How can an antibody grip a helical surface where charged and oily side chains lie side by side? On this VHS domain-containing protein from Flavobacteriia, glutamates and histidines are interspersed with aliphatic and aromatic groups, and a binder has to cover the nonpolar parts without stripping polar groups of water and leaving them unpartnered. All structures here are predicted, and every effect on binding is a computational judgement of the modelled interface, not a measurement.

Target sequence: MNIELIKTELAQRVEQLVITRQNSKKATMKVVHKVKSWSDKVAETEDLIHKVYHTLHEVLQQNGIHFKNEIEKEGFVSFMEPTVNDLVIKNMAD

Starting antibody variable domains: VH: QVQLQQSGPRLVRPSQTLSLTCAISGDSVSNTESAWSWIRQSPSRGLEWLGRTLLLNGWKNYYAVSVKSRITVNPDTSRNQFTLQLNSVTPEDTALYYCARRDLDGPESHVFDYWGQGTLVTVSS VL: QSALTQPASVSGSPGQSITISCTGTSSNIGSYNYVSWYQQHPDKAPKVLLYDVSKRPSGVSSRFSGSKSGNTASLTISGLQAEDQADYHCSSYLFTGIFVFGGGTKLTVL

The predicted pose of the binder on its target:
């Protein structure tokens, strides 16, 4: 397993996902200045986290990476959590 | 036969810390094939997974985003139990709290197979 | 405010079939086949009824069946019996150890 290749591919796909989402919002809405509530920010964060982990799942599948059991998968997910968190923080800005 | 026995206070004041304990028999909290979770239930939100701990080259914790800033799940190997600590509680934390196990080494590894009896915690002045 | 949407209640008569829906999104039910159902009688903890969409644990009646289409999973109870009166919860396991649940459905047997 080439971890740095997986991290790089994940980062590129997450960046594109965020760009596409932002462009769709601009194309369908006038600019509105609105203060987001705490619960709105929590919901957006959860949504992005779920999409980043789904993207990671796709990257693993496309690279032929399969886990023997749930224990191995939970170990890999725990190893990747800092990377996922960093990507979420990086792509939630502004 | 795995059994989970919960204990802890039923009334907590706002801004204080909610602390609950889940004692395990028939399994070990340090069993590397098990994950130990807290789940709560309220009429307005139904069941809500809060987080889990598991032993995988050290203790690994994972928490729901909604509570991540306030929650800690701690294993206690000497007493064969694990605890929930939820800081800065509000009335919205009023719920029936369950501890639960997940068996990571089997076909049913994506469900909670054993649950505690539940502890109703009220957050009120 | 539940991550998965279930009807608040359903009812049926003994011997009939009923279906409980559980609707999520493309990020949970739409992407993963890790859908489970729990049955919960009053004052009891939930008990696993189905896992992986349609699989039954040992000891669960074949009257309980499950399916999924798009972002919606369904629990079907055939030959409805009085003891089926309970709350039913759907759950989706997201690849990563995250679990999301529905709001629950109260089944009344009339």
């Amino acid at each position: 397993m080439n971890i740095e290749l997986i991290k790089t591919e994940l980062a590129q796909r997450v960046e594109q996902l965020v760009i596409t989402r932002q462009n769709s919002k601009k194309a369908t809405m006038k600019v509105v200045h609105k203060v987001k509530s705490w619960s709105d920010k929590v919901a957006e964060t959860e949504d992005l986290i779920h999409k980043v982990y789904h993207t990671l799942h796709e990257v693993l599948q496309q690279n032929g990476i399969h886990f023997k059991n749930e224990i191995e998968k939970e170990g890999f997910v725990s190893f990747m959590e800092p990377t996922v968190n960093d990507l979420v923080i990086k792509n939630m800005a502004d | 036969q795995v059994q989970l026995q919960q204990s802890g206070p039923r009334l907590v004041r706002p801004s204080q810390t909610l602390s609950l304990t889940c004692a395990i028999s028939g399994d070990s909290v340090s069993n590397t094939e098990s994950a130990w979770s807290w789940i709560r239930q309220s009429p307005s939100r139904g069941l809500e997974w809060l987080g889990r701990t598991l032993l995988l080259n050290g203790w690994k914790n994972y928490y729901a985003v909604s509570v991540k800033s306030r929650i800690t799940v701690n294993p206690d190997t000497s007493r064969n139990q694990f605890t929930l600590q939820l800081n800065s509680v509000t009335p919205e934390d009023t719920a029936l709290y369950y501890c639960a196990r997940r068996d990571l080494d089997g076909p049913e590894s994506h469900v909670f197979d054993y649950w505690g009896q539940g502890t109703l915690v009220t957050v009120s002045s | 405010q539940s991550a998965l949407t279930q009807p608040a209640s359903v009812s049926g008569s003994p011997g009939q079939s009923i279906t409980i829906s559980c609707t999520g999104t493309s990020s949970n039910i739409g992407s993963y086949n890790y859908v489970s159902w729990y049955q919960q009688h009053p004052d009891k903890a939930p008990k696993v009824l189905l896992y992986d969409v349609s699989k039954r644990p040992s000891g669960v009646s074949s009257r309980f069946s499950g399916s999924k289409s798009g972002n919606t999973a369904s629990l079907t109870i055939s030959g409805l019996q009085a003891e089926d009166q309970a709350d039913y919860h759907c759950s989706s396991y997201l690849f990563t150890g995250i679990f999301v649940f529905g709001g629950g459905t109260k089944l009344t047997v009339l």

Residues are numbered sequentially along each chain, not by an antibody convention. Each candidate makes one change to the template, the best design so far, and is compared with it.

## Heavy-chain L56N

The heavy-chain change L56N, in CDR-H2, is expected to leave binding about the same, so the template stands. Leucine rests against target Gly75, whereas asparagine hydrogen-bonds to the backbone of target Ile71. Heavy-chain Asp105 also gains contacts with target Asn69 and Ile71. New hydrogen bonds replace bonds to water, which may be why they bring no net benefit.

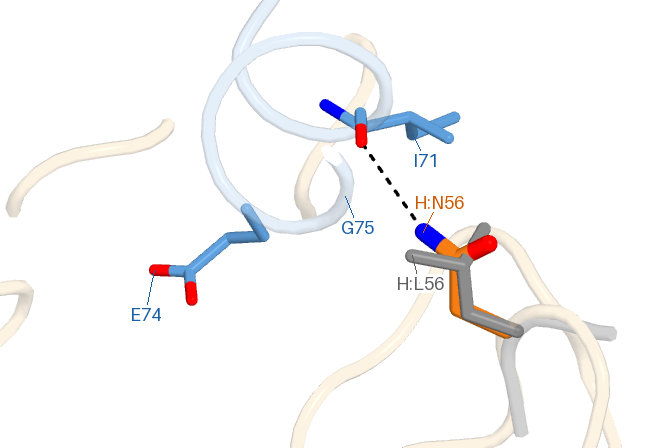
Heavy-chain L56N, with the old side chain in gray, the new one in orange, and target Ile71, Glu74 and Gly75 in blue. Each close-up shows one of several predicted models, with close polar atoms joined by dashes; the text counts only contacts that most of the models share.

## Light-chain S31G

In CDR-L1, light-chain S31G is expected to help greatly, and this candidate becomes the template. Serine only grazes target His54, and glycine likewise just brushes His54 and His57. The differences lie nearby: light-chain Ser27 now meets target His50, light-chain Ile98 meets target Tyr53, and light-chain Tyr32 trades its hydrogen bond to target His54 for packing. Glycine permits unusual backbone angles, so the loop may settle differently, though the contacts do not establish this.

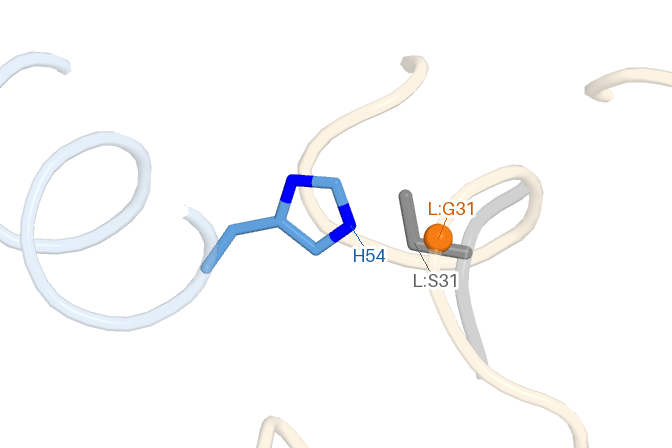
Light-chain S31G beside target His54.

## Heavy-chain D105E

Little difference is expected from heavy-chain D105E in CDR-H3, and it is not kept. Aspartate scarcely reaches target Ile71, while the longer glutamate lies against it. The charge is unchanged, and the extra contact apparently adds little.

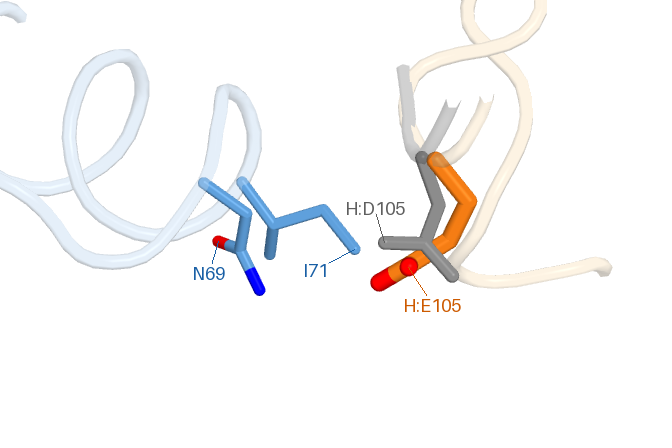
Heavy-chain D105E with target Asn69 and Ile71.

## Light-chain F95A

Light-chain F95A, in CDR-L3, is expected to hurt, so phenylalanine stays. Its ring nestles among target Leu56, His57, Leu60, Phe67 and Lys73, and its backbone hydrogen-bonds to that lysine. Alanine retains only a glancing contact with Lys73, and heavy-chain Glu33 also parts from target Ile71. The likely cost is lost nonpolar burial, since a methyl group cannot fill the space of a ring.

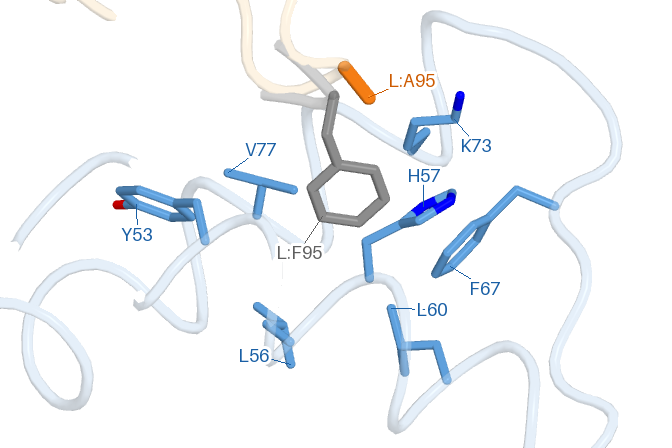
Light-chain F95A among target Tyr53, Leu56, His57, Leu60, Phe67, Lys73 and Val77.

## Heavy-chain T32V

The CDR-H1 change, heavy-chain T32V, is expected to be neutral and is left behind. Both residues sit at the limit of contact with target Ile71, so swapping a hydroxyl for a methyl probably alters little that the target encounters.

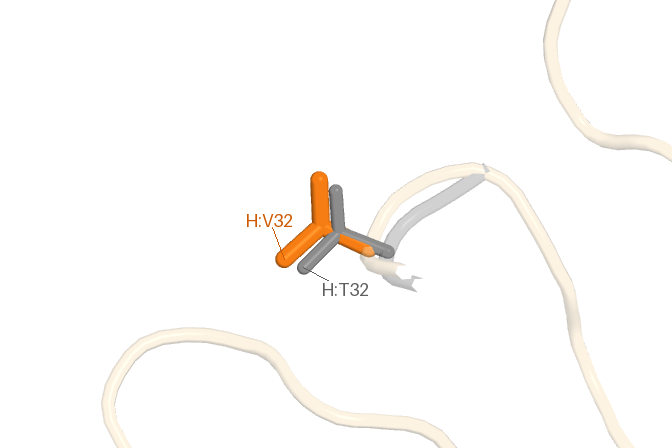
Heavy-chain T32V, with no target residue near enough to draw.

## Heavy-chain F112L

Heavy-chain F112L, in CDR-H3, is expected to help and joins S31G in the template. Neither residue holds a steady contact with the target. Elsewhere, the backbone of heavy-chain Val65 gains a hydrogen bond to target Glu46, light-chain Tyr93 gains one to target Lys73, and light-chain Phe95 reaches target Val77, while light-chain Ile98 leaves target Tyr53. The effect seems indirect, perhaps through repacking within the antibody that repositions its loops.

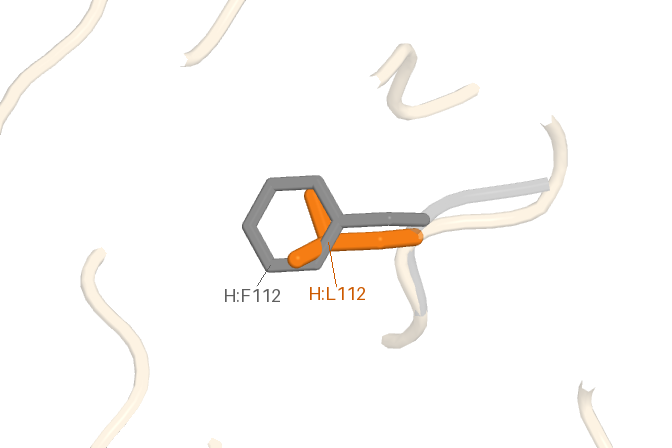
Heavy-chain F112L, with no target residue within drawing range.

## Heavy-chain R102N

Also in CDR-H3, heavy-chain R102N is expected to hurt and is dropped. Arginine forms salt bridges with target Glu70 and Glu74, whereas the short, neutral asparagine makes no lasting contact. Heavy-chain framework residues Tyr62 and Val65 lose contacts too. Gains elsewhere, including a salt bridge from heavy-chain Lys68 to target Glu46, do not make up the difference, which suggests that this acidic patch needs a positive partner.

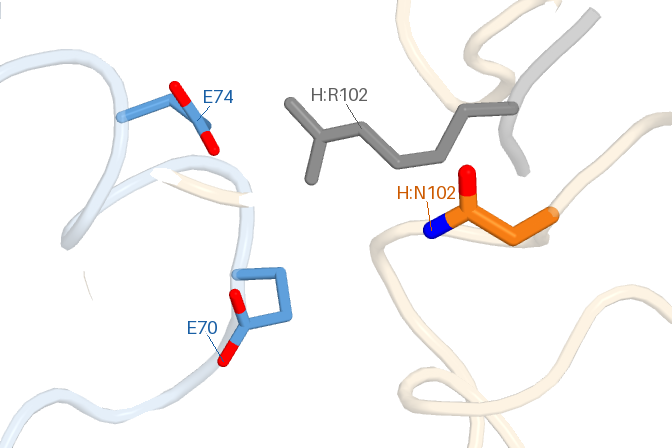
Heavy-chain R102N with target Glu70 and Glu74.

## Light-chain Y32A

The light-chain change Y32A, in CDR-L1, is expected to hurt, and the template keeps its tyrosine. The ring lies against target His54 and His57, while alanine merely skims target His57 and Gln61. Light-chain Ser27 picks up contact with target His54, but heavy-chain Val65 loses its hydrogen bond to target Glu46. A broad aromatic face plausibly covers these histidines as alanine cannot.

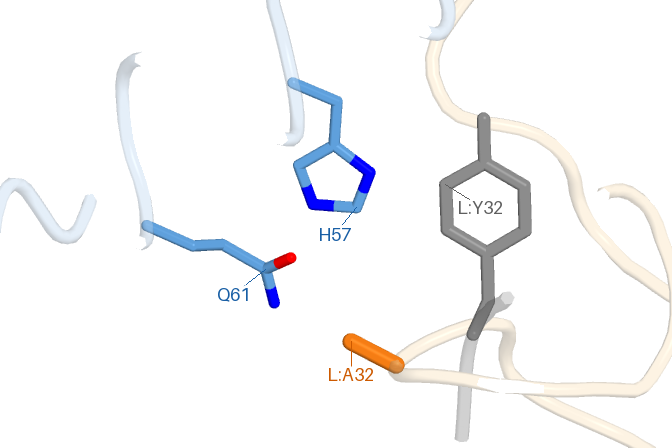
Light-chain Y32A near target His57 and Gln61, with the old binder superimposed on the new pose.

## Heavy-chain L104M

Binding is expected to hold steady with heavy-chain L104M, which is not adopted. At this CDR-H3 position, both residues press against target Glu70 and Ile71 and make a backbone-to-backbone hydrogen bond with Glu70. That bond needs no particular side chain, and methionine appears to supply equivalent nonpolar bulk.

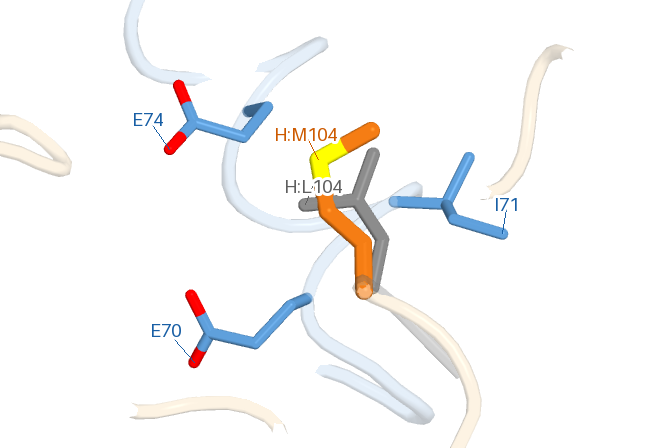
Heavy-chain L104M beside target Glu70, Ile71 and Glu74.

## Heavy-chain L56E

Back in CDR-H2, heavy-chain L56E is expected to hurt, so leucine remains. In the current template it touches target Glu74, while glutamate contacts target Gly75 instead. Since asparagine is tolerated here in the starting design, polarity alone is a poor explanation. A negative charge close to target Glu74 is the more plausible problem.

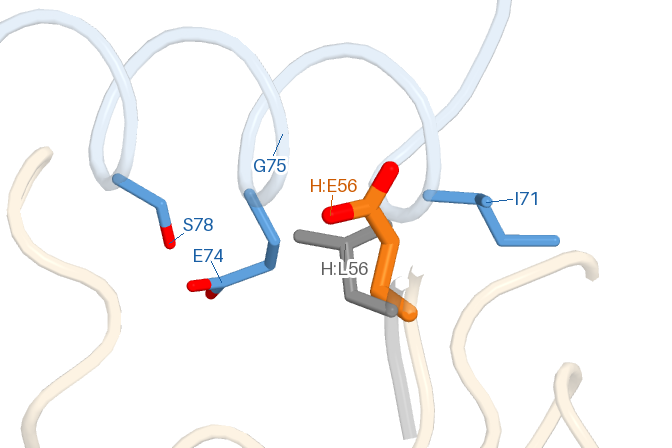
Heavy-chain L56E with target Ile71, Glu74, Gly75 and Ser78.

## Light-chain T96N

The CDR-L3 change, light-chain T96N, is expected to help and is carried into the template. Threonine and asparagine both lean on target Tyr53, and the only other difference is the loss of the hydrogen bond between heavy-chain Val65 and target Glu46. These contacts do not explain the gain. Asparagine, which does not branch at its beta carbon, may suit the loop's shape better.

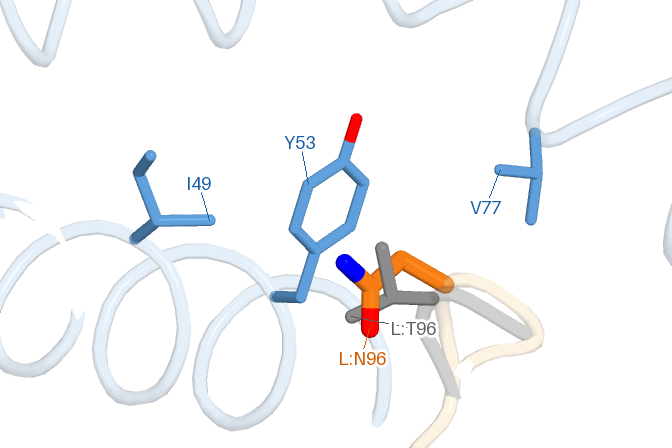
Light-chain T96N with target Ile49, Tyr53 and Val77.

## Heavy-chain D105N

Heavy-chain D105N is expected neither to help nor to hurt, leaving the template as it is. Acid and amide both sit against target Ile71. Together with the glutamate result, this suggests that neither the charge nor the exact length of this CDR-H3 side chain matters much.

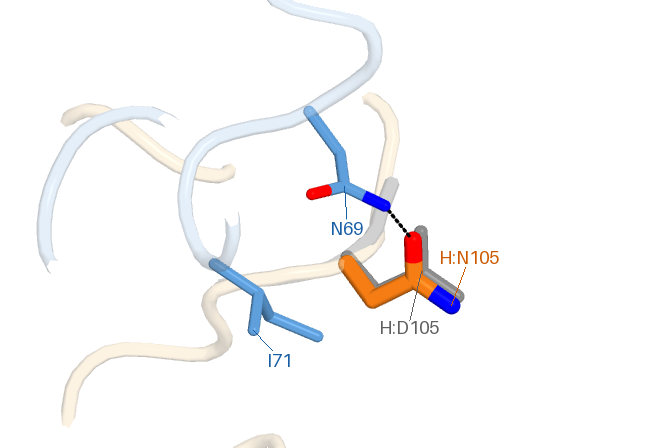
Heavy-chain D105N near target Asn69 and Ile71.

## Heavy-chain H110R

With heavy-chain H110R in CDR-H3, no appreciable shift is expected, and histidine is retained. Histidine touches and hydrogen-bonds to target Glu70, and arginine turns that bond into a salt bridge. However, heavy-chain Arg102 now lies close to the positive target Lys73. Repulsion may offset the new attraction, so a charge is best judged with its whole neighborhood in view.

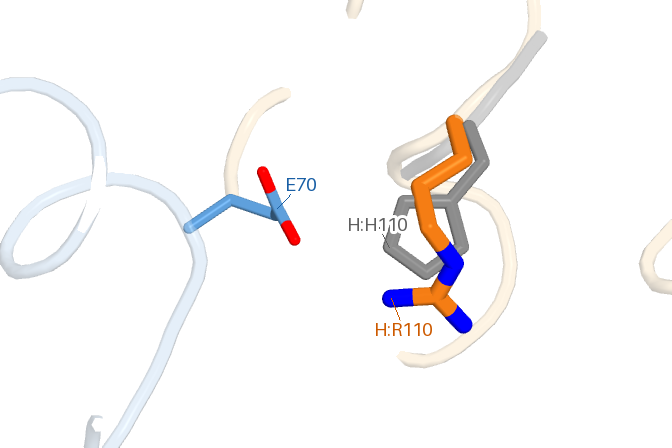
Heavy-chain H110R beside target Glu70.

## Light-chain N96I

Light-chain N96I is expected to hurt, so asparagine stays in CDR-L3. Isoleucine keeps the contact with target Tyr53 and adds target Val77, so lost packing is not the explanation. Both threonine and isoleucine are beta-branched and less polar than asparagine, and either property could be why they fare worse than it.

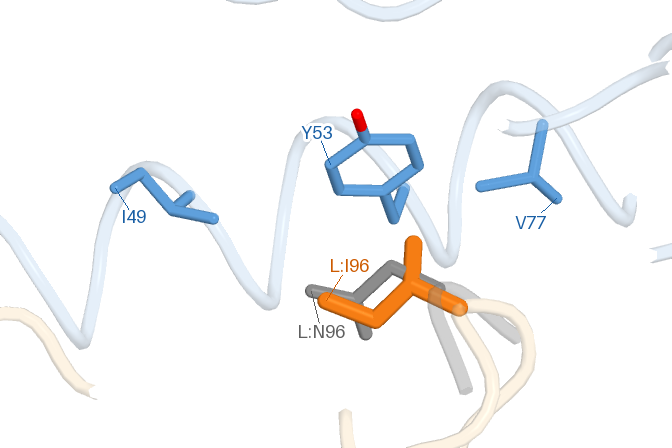
Light-chain N96I with target Ile49, Tyr53 and Val77.

## Light-chain G31Y

In CDR-L1, light-chain G31Y is expected to make little difference and is not taken up. In the current template, the glycine backbone hydrogen-bonds to target His54. Tyrosine spreads over target His54, His57 and Glu58 and hydrogen-bonds to His57 and Gln61. Meanwhile, light-chain Ser27 shifts from target His50 and Lys51 to His54, and heavy-chain Leu104 loses its backbone bond to target Glu70. Gains and losses may cancel. Because tyrosine matches glycine, small size alone cannot account for what this position prefers.

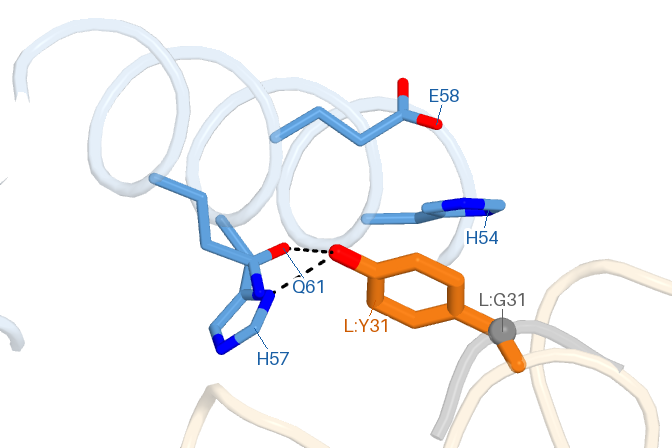
Light-chain G31Y among target His54, His57, Glu58 and Gln61.

## What the predictions favor

The best design combines light-chain S31G + T96N with heavy-chain F112L. Its interface is modelled with confidence, and it is predicted to be far better than the starting design.

Final sequence: VH: QVQLQQSGPRLVRPSQTLSLTCAISGDSVSNTESAWSWIRQSPSRGLEWLGRTLLLNGWKNYYAVSVKSRITVNPDTSRNQFTLQLNSVTPEDTALYYCARRDLDGPESHVLDYWGQGTLVTVSS VL: QSALTQPASVSGSPGQSITISCTGTSSNIGGYNYVSWYQQHPDKAPKVLLYDVSKRPSGVSSRFSGSKSGNTASLTISGLQAEDQADYHCSSYLFNGIFVFGGGTKLTVL

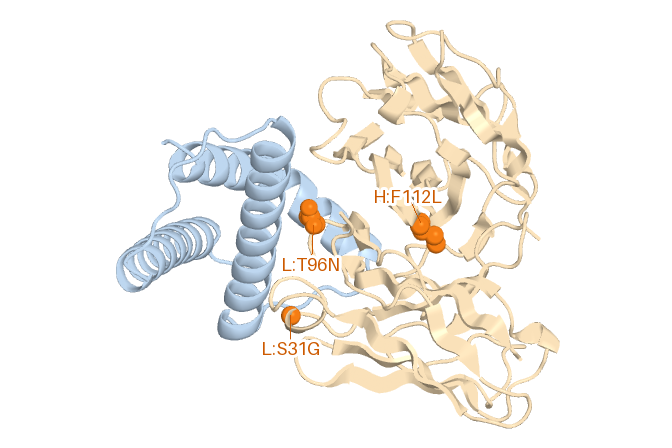
The whole final complex, with the target in pale blue, the binder in pale orange, and side chains that differ from the start as orange spheres.

The predictions favor a binder that answers each patch with matching chemistry. Light-chain Phe95 supplies a large nonpolar ring for the area around target Leu56, Leu60 and Phe67, light-chain Tyr32 lays an aromatic face on target His54 and His57, and heavy-chain Arg102 brings a long, positive side chain to target Glu70 and Glu74. Heavy-chain Arg52 and light-chain Tyr93 also engage that acidic patch, although no candidate tests them.

Around these anchors, the predictions prefer glycine to serine at light-chain position 31, with tyrosine a comparable alternative, and they favor asparagine at light-chain 96 and leucine at heavy-chain 112. Heavy-chain positions 32, 104, 105 and 110 tolerate the changes tried without gaining from them. The predictions argue against cutting the aromatic anchors down to alanine, giving up the salt bridges of heavy-chain Arg102, placing an acid at heavy-chain 56, or using a beta-branched residue at light-chain 96.